Sequence variants of a nanobody designed against an HPt domain

The target was a histidine phosphotransfer (HPt) domain-containing protein from Verrucomicrobiota, possibly one domain of a longer chain. The site comprised a helical surface and a short adjoining loop.

Target sequence: MSNENLIDPEAIENLRALSPDDGDGFLRDIIGIYIEDTPKRVQEMKESLVAADQPKFTRAAHSIKGSSSNIGATEVRALAEKLEHDSRNNGLAGLEARIAQLEASFAATCVQLAKIVPQG

Starting nanobody (VHH): QWQLVESGGGLVQAGGSLRLSCTASGFTIKELLVGWYRQTAGNEREWVAFIMHDDIPSYADSVKGRFTISRDNAKNTVYLQMNSLKPEDTAVYYCATLDNDGRGSRPYWGQGTPVTVSS

A model of the two together, with the target as the first chain:
Amino acid sequence: MSNENLIDPEAIENLRALSPDDGDGFLRDIIGIYIEDTPKRVQEMKESLVAADQPKFTRAAHSIKGSSSNIGATEVRALAEKLEHDSRNNGLAGLEARIAQLEASFAATCVQLAKIVPQG
Amino acid sequence: QWQLVESGGGLVQAGGSLRLSCTASGFTIKELLVGWYRQTAGNEREWVAFIMHDDIPSYADSVKGRFTISRDNAKNTVYLQMNSLKPEDTAVYYCATLDNDGRGSRPYWGQGTPVTVSS
């Protein structure tokens, strides 16, 4: 299980630079939203497969791509980008295993995020 | 060239409301992380609110329930609606954004809009 480069440290430092004197409060809030909301977008992708709702799937993948970019979650961003592109252009066939891959990457990413901003 | 321009500041009595605007030119504000920050005389700039790619907002504890951040993509603008204003909200308000590509782009800042809340 390789976890190398799951979080771009420069993205984290850029977030810190926006609110430098709050004890990482701003950073912690952004990461918390990401951790809470990403599973909801994944559930929307799963429901969209069952419903054959291509636009909803594509929007959910797009949302994960954007939120992952904000915090430097490079692997999740890349997986979400491919899901967005392929669902938009090729439809929903065969995407179940790739959602599972994204979920696994997200879980590993959350482990790294907990090391960056431990909750007290 | 990329620019952010804040507007809507002014003088208001305590309990009043103001709506600040942050308008982007030279790039599209859609899907960017955009924040509002404020600075009082002699102090460091403090975070007030931000809006994420999916229009998910977050607020500093000091403004929760009183301030609302929103985005209008058609006008390329992010707003900060400030209600129930208090004298301690007096500050110069700035907006800033980050590149959403996650590659460590520097933040872009506006020039600020002053807000004065009189007692």
């Amino acid at each position: 299980m390789s976890n190398e480069n799951l979080i771009d440290p420069e993205a984290i430092e850029n977030l810190r630079a926006l609110s430098p004197d709050d004890g990482d409060g701003f950073l912690r809030d952004i990461i918390g939203i990401y951790i809470e909301d990403t599973p909801k977008r994944v559930q929307e992708m799963k429901e969209s497969l069952v419903a054959a709702d291509q636009p909803k799937f594509t929007r959910a993948a797009h949302s994960i791509k954007g939120s992952s970019s904000n915090i430097g979650a490079t692997e999740v961003r890349a997986l979400a980008e491919k899901l967005e592109h392929d669902s938009r252009n090729n439809g929903l066939a065969g995407l179940e295993a790739r959602i599972a891959q994204l979920e696994a990457s997200f879980a590993a990413t959350c482990v790294q995020l907990a090391k960056i901003v431990p909750q007290g | 060239q990329w620019q952010l321009v804040e507007s809507g500041g002014g003088l208001v009595q305590a309990g009043g409301s103001l709506r600040l605007s942050c308008t982007a030119s030279g790039f599209t504000i859609k899907e960017l992380l955009v924040g509002w920050y404020r600075q009082t005389a002699g102090n460091e700039r403090e975070w007030v609110a931000f809006i994420m790619h999916d229009d998910i907002p977050s607020y500093a504890d000091s403004v929760k329930g009183r301030f609302t951040i929103s985005r209008d993509n058609a006008k390329n603008t992010v707003y900060l609606q400030m209600n129930s204003l208090k004298p301690e909200d007096t500050a110069v308000y700035y907006c800033a954004t980050l590149d959403n590509d996650g590659r460590g782009s520097r933040p872009y800042w506006g020039q600020g809009t002053p807000v004065t809340v009189s007692s």

All structures were computed, and every effect on binding is a prediction drawn from those models, not a measurement. Numbering is sequential along each chain and follows no antibody scheme.

The site offered a hydrophobic patch (Leu15, Leu18, Phe26, Ile30 and Ile33), a largely polar stretch from His62 to Asn70, and the loop Ser19 to Asp21. Each candidate was made from, and compared with, the best design so far, termed the reference. All edits were to the binder.

(1) Swapped into the reference, Asn100Thr was predicted to leave binding essentially unaltered. Both asparagine and threonine at this CDR3 position only grazed target Ser69 and Asn70, so there was apparently little to lose or gain. The starting design remained the reference.

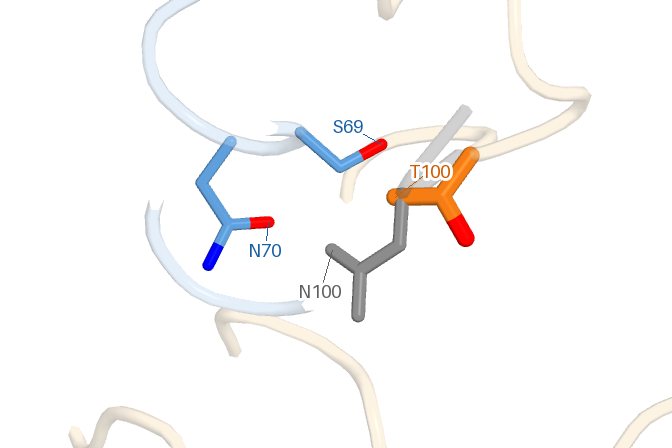
Asn100Thr beside target Ser69 and Asn70, with the old side chain in gray, the new one in orange and target residues in blue. These views use one predicted model apiece and draw its polar contacts as dashes; the text goes by what most predictions agree on, which may be fewer bonds.

(2) Following Pro57Val, the target was expected to be bound far better than by the reference. Neither residue at this CDR2 position made steady contact with the target, although binder framework Tyr37 gained packing against target Phe26. Removing proline's backbone constraint may have let the binder settle differently, but the contacts did not explain the size of the gain. This candidate became the reference.

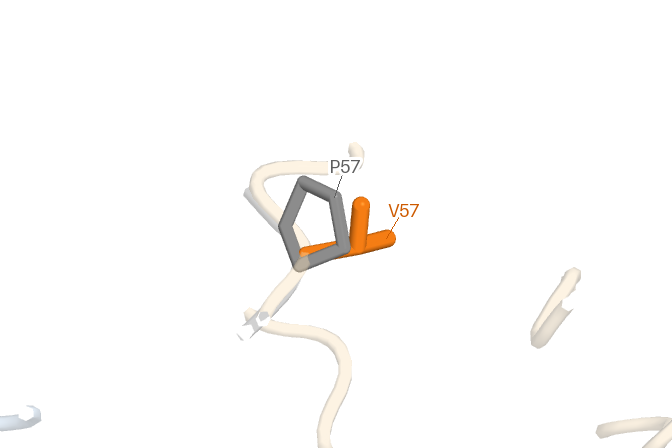
Pro57Val, with no target residue near enough to be drawn.

(3) Binding was modelled for Ser58Val, which hurt it severely. In CDR2, serine had brushed target Asp29 and Ile33, whereas valine packed against Ile30 and Ile33, and the pose shifted. The binder gained contacts with target Leu18 and Ser19, but its Glu31 lost a hydrogen bond to target His62, and its Tyr37 and Glu44 left target Phe26 and Pro20, respectively. The branched hydrophobic side chain probably gained local packing at the expense of the wider fit. The edit was dropped.

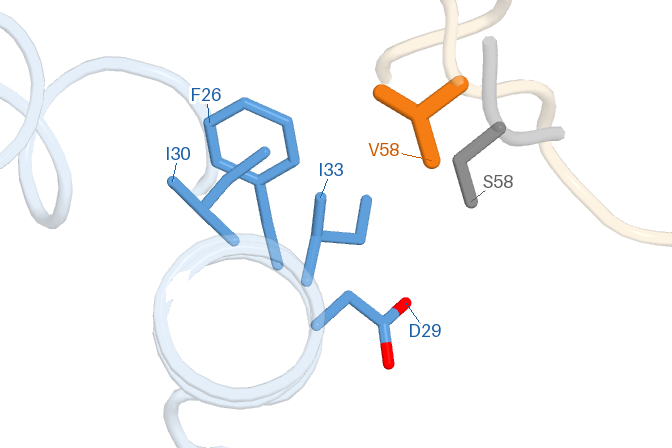
Ser58Val with target Phe26, Asp29, Ile30 and Ile33.

(4) Introduced into the reference, Ser58Gly + Gly102Pro + Arg106Lys did not appreciably alter predicted binding. Position 58 and CDR3 position 102 gave up marginal contacts, while Lys106 skimmed target Asn14 as arginine had. Binder Gly104 lost a backbone hydrogen bond to target Asn14, and binder Pro107 lost packing against target Leu18, without evident net cost. The reference was kept.

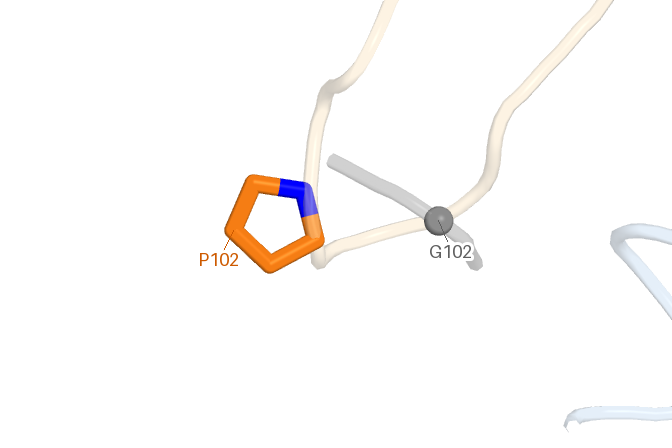
Gly102Pro, with the old binder laid onto the new pose and no target residue close enough to show.

(5) With Asp54Glu, the target was predicted to be bound about as well as by the reference. The CDR2 aspartate had hydrogen-bonded to target Ser63; the longer glutamate kept the charge but made only glancing contact with Ser63 and Arg41. The bond from binder Gly104 to target Asn14 also disappeared, suggesting that neither bond was decisive. The reference was unchanged.

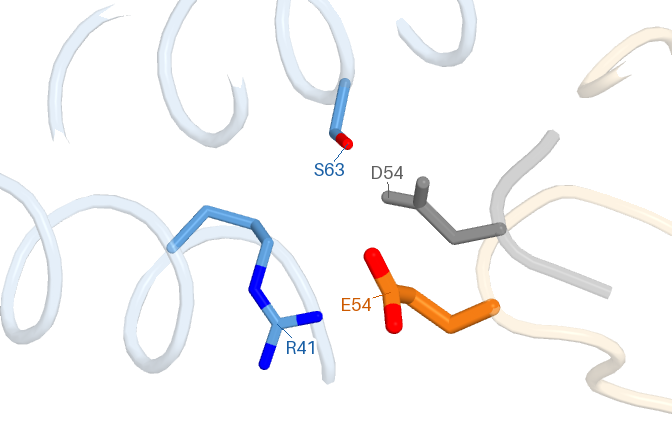
Asp54Glu with target Arg41 and Ser63.

(6) Binding was computed for Asn100His + Gly102Lys + Ser105Arg, which neither helped nor hurt. In CDR3, Arg105 kept serine's backbone hydrogen bond to target Asn14, added packing against Ala11 and Ser69, and bonded to the Ser69 backbone. His100 stayed marginal, Lys102 had no lasting contact, and binder Gly104 lost its bond to target Asn14. The added contacts brought no net advantage, and the edits were not retained.

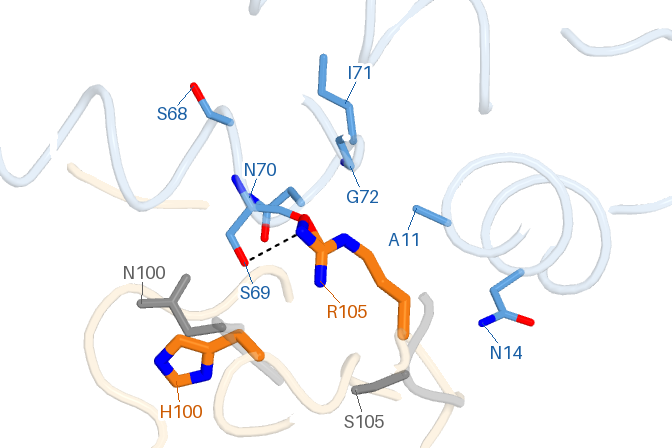
Ser105Arg and Asn100His with target residues including Ala11, Asn14, Ser69 and Asn70.

(7) Placed in the reference, Leu33Glu + Met52Val + Asp101Gly greatly impaired predicted binding. No reliable pose emerged, so new contacts could not be assigned. CDR1 Leu33 had rested against target Ile30 and Asn70, whereas Met52 had been peripheral and Asp101 had lacked steady contact. A carboxylate beside the hydrophobic Ile30 was a plausible cause, though the edits were not tested separately. All were discarded.

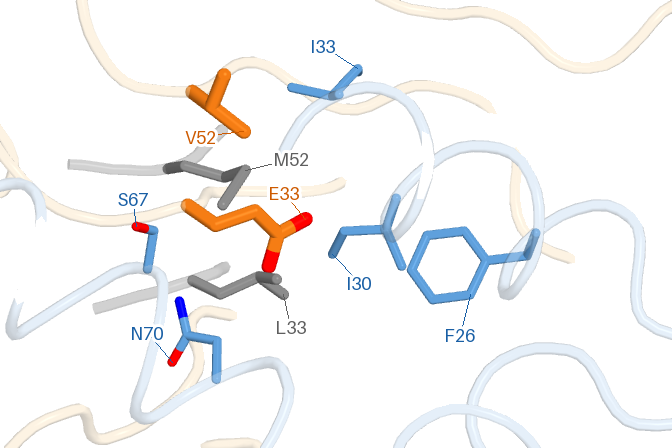
Leu33Glu and Met52Val with target Phe26, Ile30, Ile33, Ser67 and Asn70.

(8) After Phe50Arg + Ser105Thr + Arg106Trp, the target was expected to be bound far worse than by the reference. The binder could not be placed with confidence. CDR2 Phe50 had covered target Phe26, Ile30 and Ile33, a nonpolar surface on which arginine's charge would probably be costly to bury. The CDR3 edits near target Asn14 may also have contributed. The reference stood.

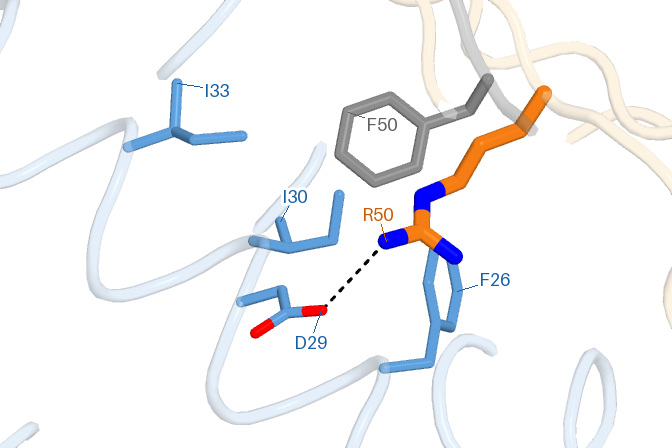
Phe50Arg with target Phe26, Asp29, Ile30 and Ile33.

(9) Binding was modelled for Glu31Arg + Leu33Val + Asp101Ser, which hurt it greatly. The pose was again uncertain. In CDR1, the edits reversed the charge of a hydrogen-bond partner of target His62 and shortened the side chain that had reached target Ile30 and Asn70. Either could have mattered, and an effect of Ser101 on CDR3 could not be excluded. None was carried forward.

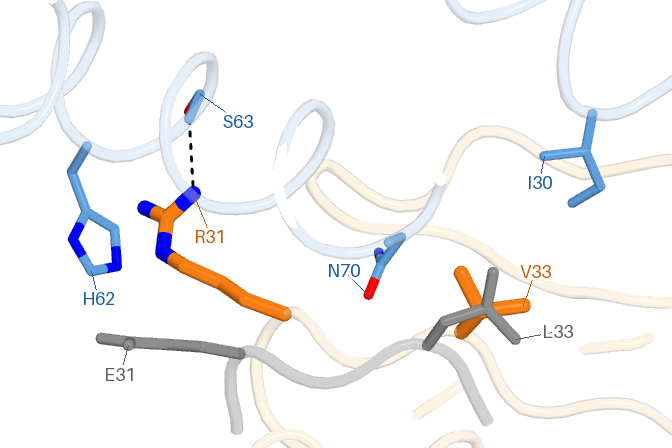
Glu31Arg and Leu33Val with target Ile30, His62, Ser63 and Asn70.

(10) Swapped into the reference, Lys30Glu + Leu32Lys + Asp54Glu boosted predicted binding. CDR1 positions 30 and 32 had no steady target contact before or after, and Glu54 kept the hydrogen bond to target Ser63. Binder Asn100 gained a hydrogen bond to target Asn70, and binder Ile56 and Ser105 gained packing against target Asp37 and Ala11, respectively, while binder Glu31 lost its bond to target His62. Because Asp54Glu alone had been neutral, the CDR1 edits probably contributed indirectly, alone or together with it. This candidate became the reference.

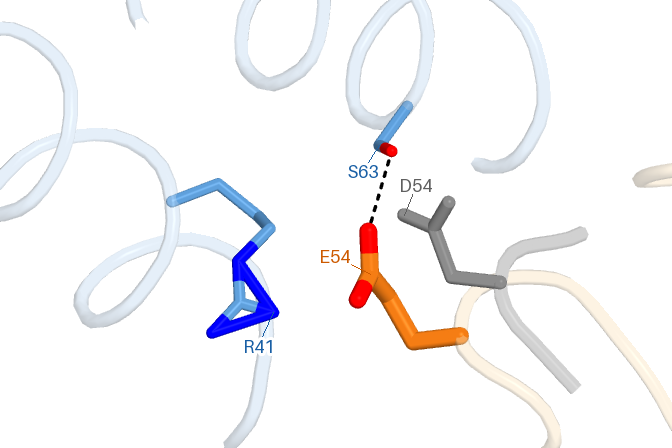
Asp54Glu in candidate 10, with target Arg41 and Ser63.

(11) Following Asn100Phe, the target was predicted to be bound worse than by the reference. Asparagine had packed against target Ser69 and hydrogen-bonded to Asn70; phenylalanine, lacking a polar group, found no stable contact. Binder Leu98 moved from target Asn70 to Leu18, and binder Ser105 left target Ala11. Threonine and histidine may have been tolerated earlier because the asparagine's bond had not yet formed, or because they were polar. The edit was dropped.

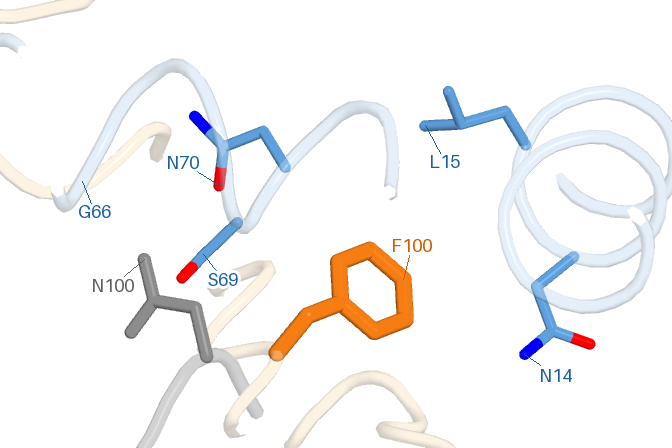
Asn100Phe with target Asn14, Leu15, Gly66, Ser69 and Asn70.

(12) Binding was computed for His53Phe + Leu98Val + Gly102Pro, which weakened it. CDR2 His53 had hydrogen-bonded to target Asp37 and lain against Ser63 and Ser67; phenylalanine packed against Ile33, Asp37 and Ser67 but could not supply that bond. In CDR3, Val98 met target Leu18 instead of Asn70, Pro102 grazed target Arg77, and Asn100 switched its bond from target Asn70 to the Ser69 backbone. The disturbed polar pairings were a possible cause, but no single edit could be blamed. The reference was kept.

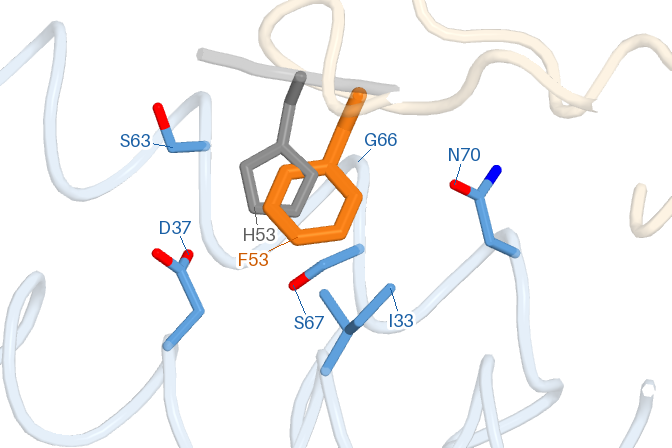
His53Phe with target residues including Ile33, Asp37, Ser63 and Ser67.

(13) Introduced into the reference, Phe50Ile improved predicted binding. Isoleucine kept the packing against target Phe26 and Ile30 and relinquished that against Asp29 and Ile33, while binder Ser58 gained a hydrogen bond to target Asp29. A smaller side chain that, unlike arginine, remained hydrophobic may have covered the patch while leaving the aspartate free to pair. This candidate became the reference.

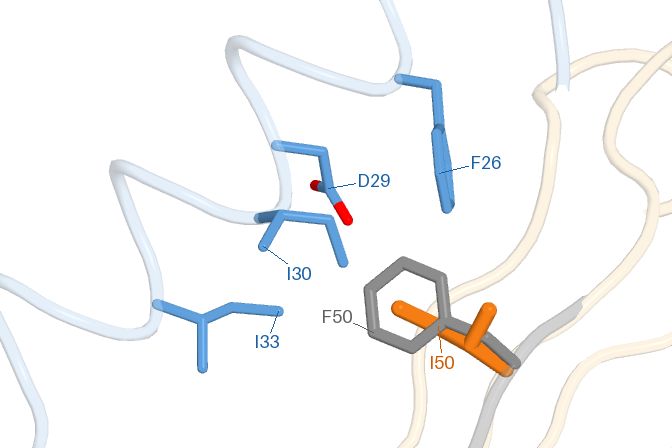
Phe50Ile with target Phe26, Asp29, Ile30 and Ile33.

(14) With Leu98Tyr, the target was expected to be bound far worse than by the reference. Leucine had packed against target Asn70, whereas tyrosine lay against Leu15 and Leu18 in a shifted pose. Binder Glu54 gained packing against target Ser63, but binder Tyr37 lost target Phe26, and binder Glu44 lost target Pro20 and Asp21. The bulky ring appeared to displace the framework. The edit was discarded.

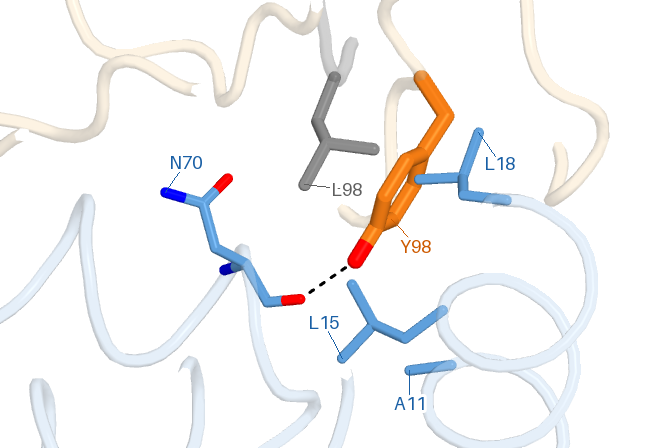
Leu98Tyr with target Ala11, Leu15, Leu18 and Asn70.

(15) Binding was modelled for Arg106Asn, which hurt it. Asparagine formed a hydrogen bond to target Asn14, which arginine had only brushed, so the contacts did not explain the result. Lysine had been tolerated in candidate 4, consistent with a preference for positive charge at this CDR3 position. Arginine was retained.

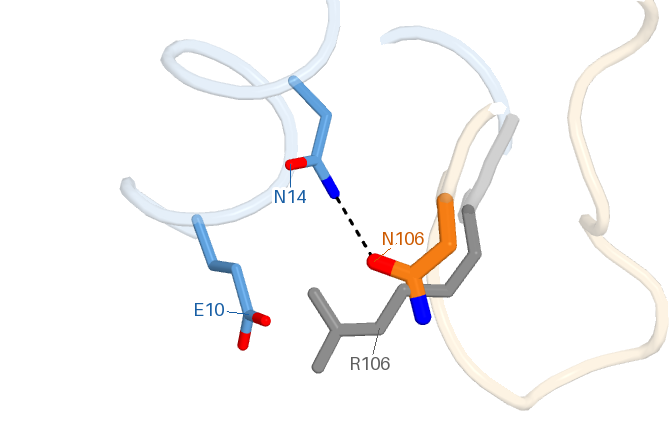
Arg106Asn with target Glu10 and Asn14.

(16) Placed in the reference, Leu98Asp severely impaired predicted binding. Aspartate left target Asn70 for Leu15 and Leu18, poor neighbours for a carboxylate, and the pose moved. Binder Leu33 and Glu44 lost packing against target Asn70 and Pro20, respectively, and binder Trp47 lost its backbone hydrogen bond to target Ser19. Together with the tyrosine and valine candidates, this suggested that both the size and the nonpolar character of leucine mattered. The reference stood.

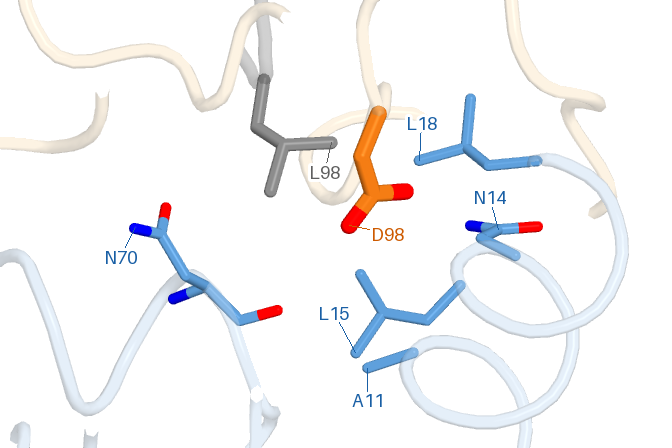
Leu98Asp with target Ala11, Asn14, Leu15, Leu18 and Asn70.

(17) After Ile50Phe + Ser58Gly + Ser105Tyr, the target was predicted to be bound far worse than by the reference. Phe50 regained target Ile33, Gly58 lost the hydrogen bond to target Asp29, and Tyr105 exchanged packing against target Asn70 for a backbone bond to Asn14. Binder Met52 also left target Ile33, and binder His53 lost its bond to target Asp37. Reversing candidate 13 probably explained part of the decline; glycine had been tolerated in candidate 4, when Ser58 had no such bond to lose. The edits were dropped.

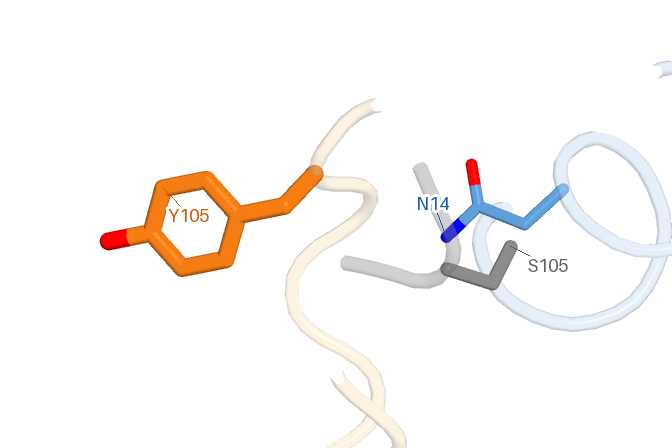
Ser105Tyr with target Asn14, the old binder laid onto the new pose.

The best design was candidate 13, which carried Lys30Glu + Leu32Lys + Phe50Ile + Asp54Glu + Pro57Val and was predicted to bind far better than the start, with a confidently modelled interface.

Final sequence: QWQLVESGGGLVQAGGSLRLSCTASGFTIEEKLVGWYRQTAGNEREWVAIIMHEDIVSYADSVKGRFTISRDNAKNTVYLQMNSLKPEDTAVYYCATLDNDGRGSRPYWGQGTPVTVSS

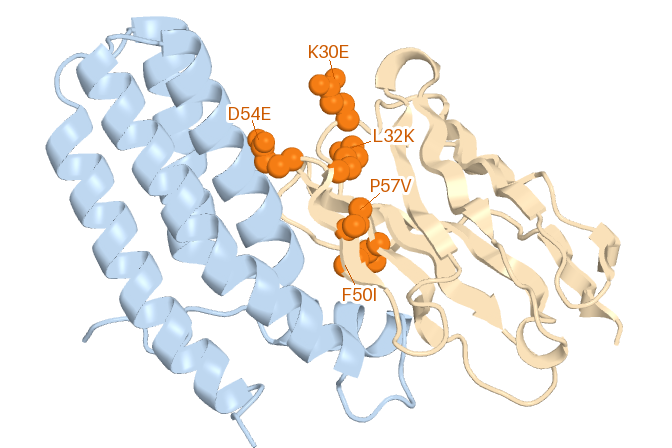
The final complex, with the target in pale blue, the binder in pale orange and side chains differing from the start as orange spheres.

Overall, the predictions favored a binder that covered target Leu18, Phe26, Ile30 and Ile33 with well-fitted hydrophobic side chains: framework aromatics Tyr37, Trp47 and Trp109, together with Ile50, Met52 and Pro107. Isoleucine was preferred to phenylalanine at binder position 50, and leucines at 33 and 98 flanked target Asn70. Around this core, the favored design used polar side chains for hydrogen bonds, pairing binder His53, Ser58 and Asn100 with target Asp37, Asp29 and Asn70, respectively. Outside the steady contacts, the models favored valine over proline at binder position 57, arginine over asparagine at 106, and Glu30 and Lys32 as a set with Glu54.

The predictions argued against a bulky aromatic or an acid at binder position 98, valine at 58 and phenylalanine at 100. Less certainly, because those edits came in combinations, they also disfavored charge at 33 or 50 and loss of the hydrogen-bonding side chain at 53. Added local packing was not favored when it shifted the pose and cost the framework its contacts with target Phe26 and Pro20.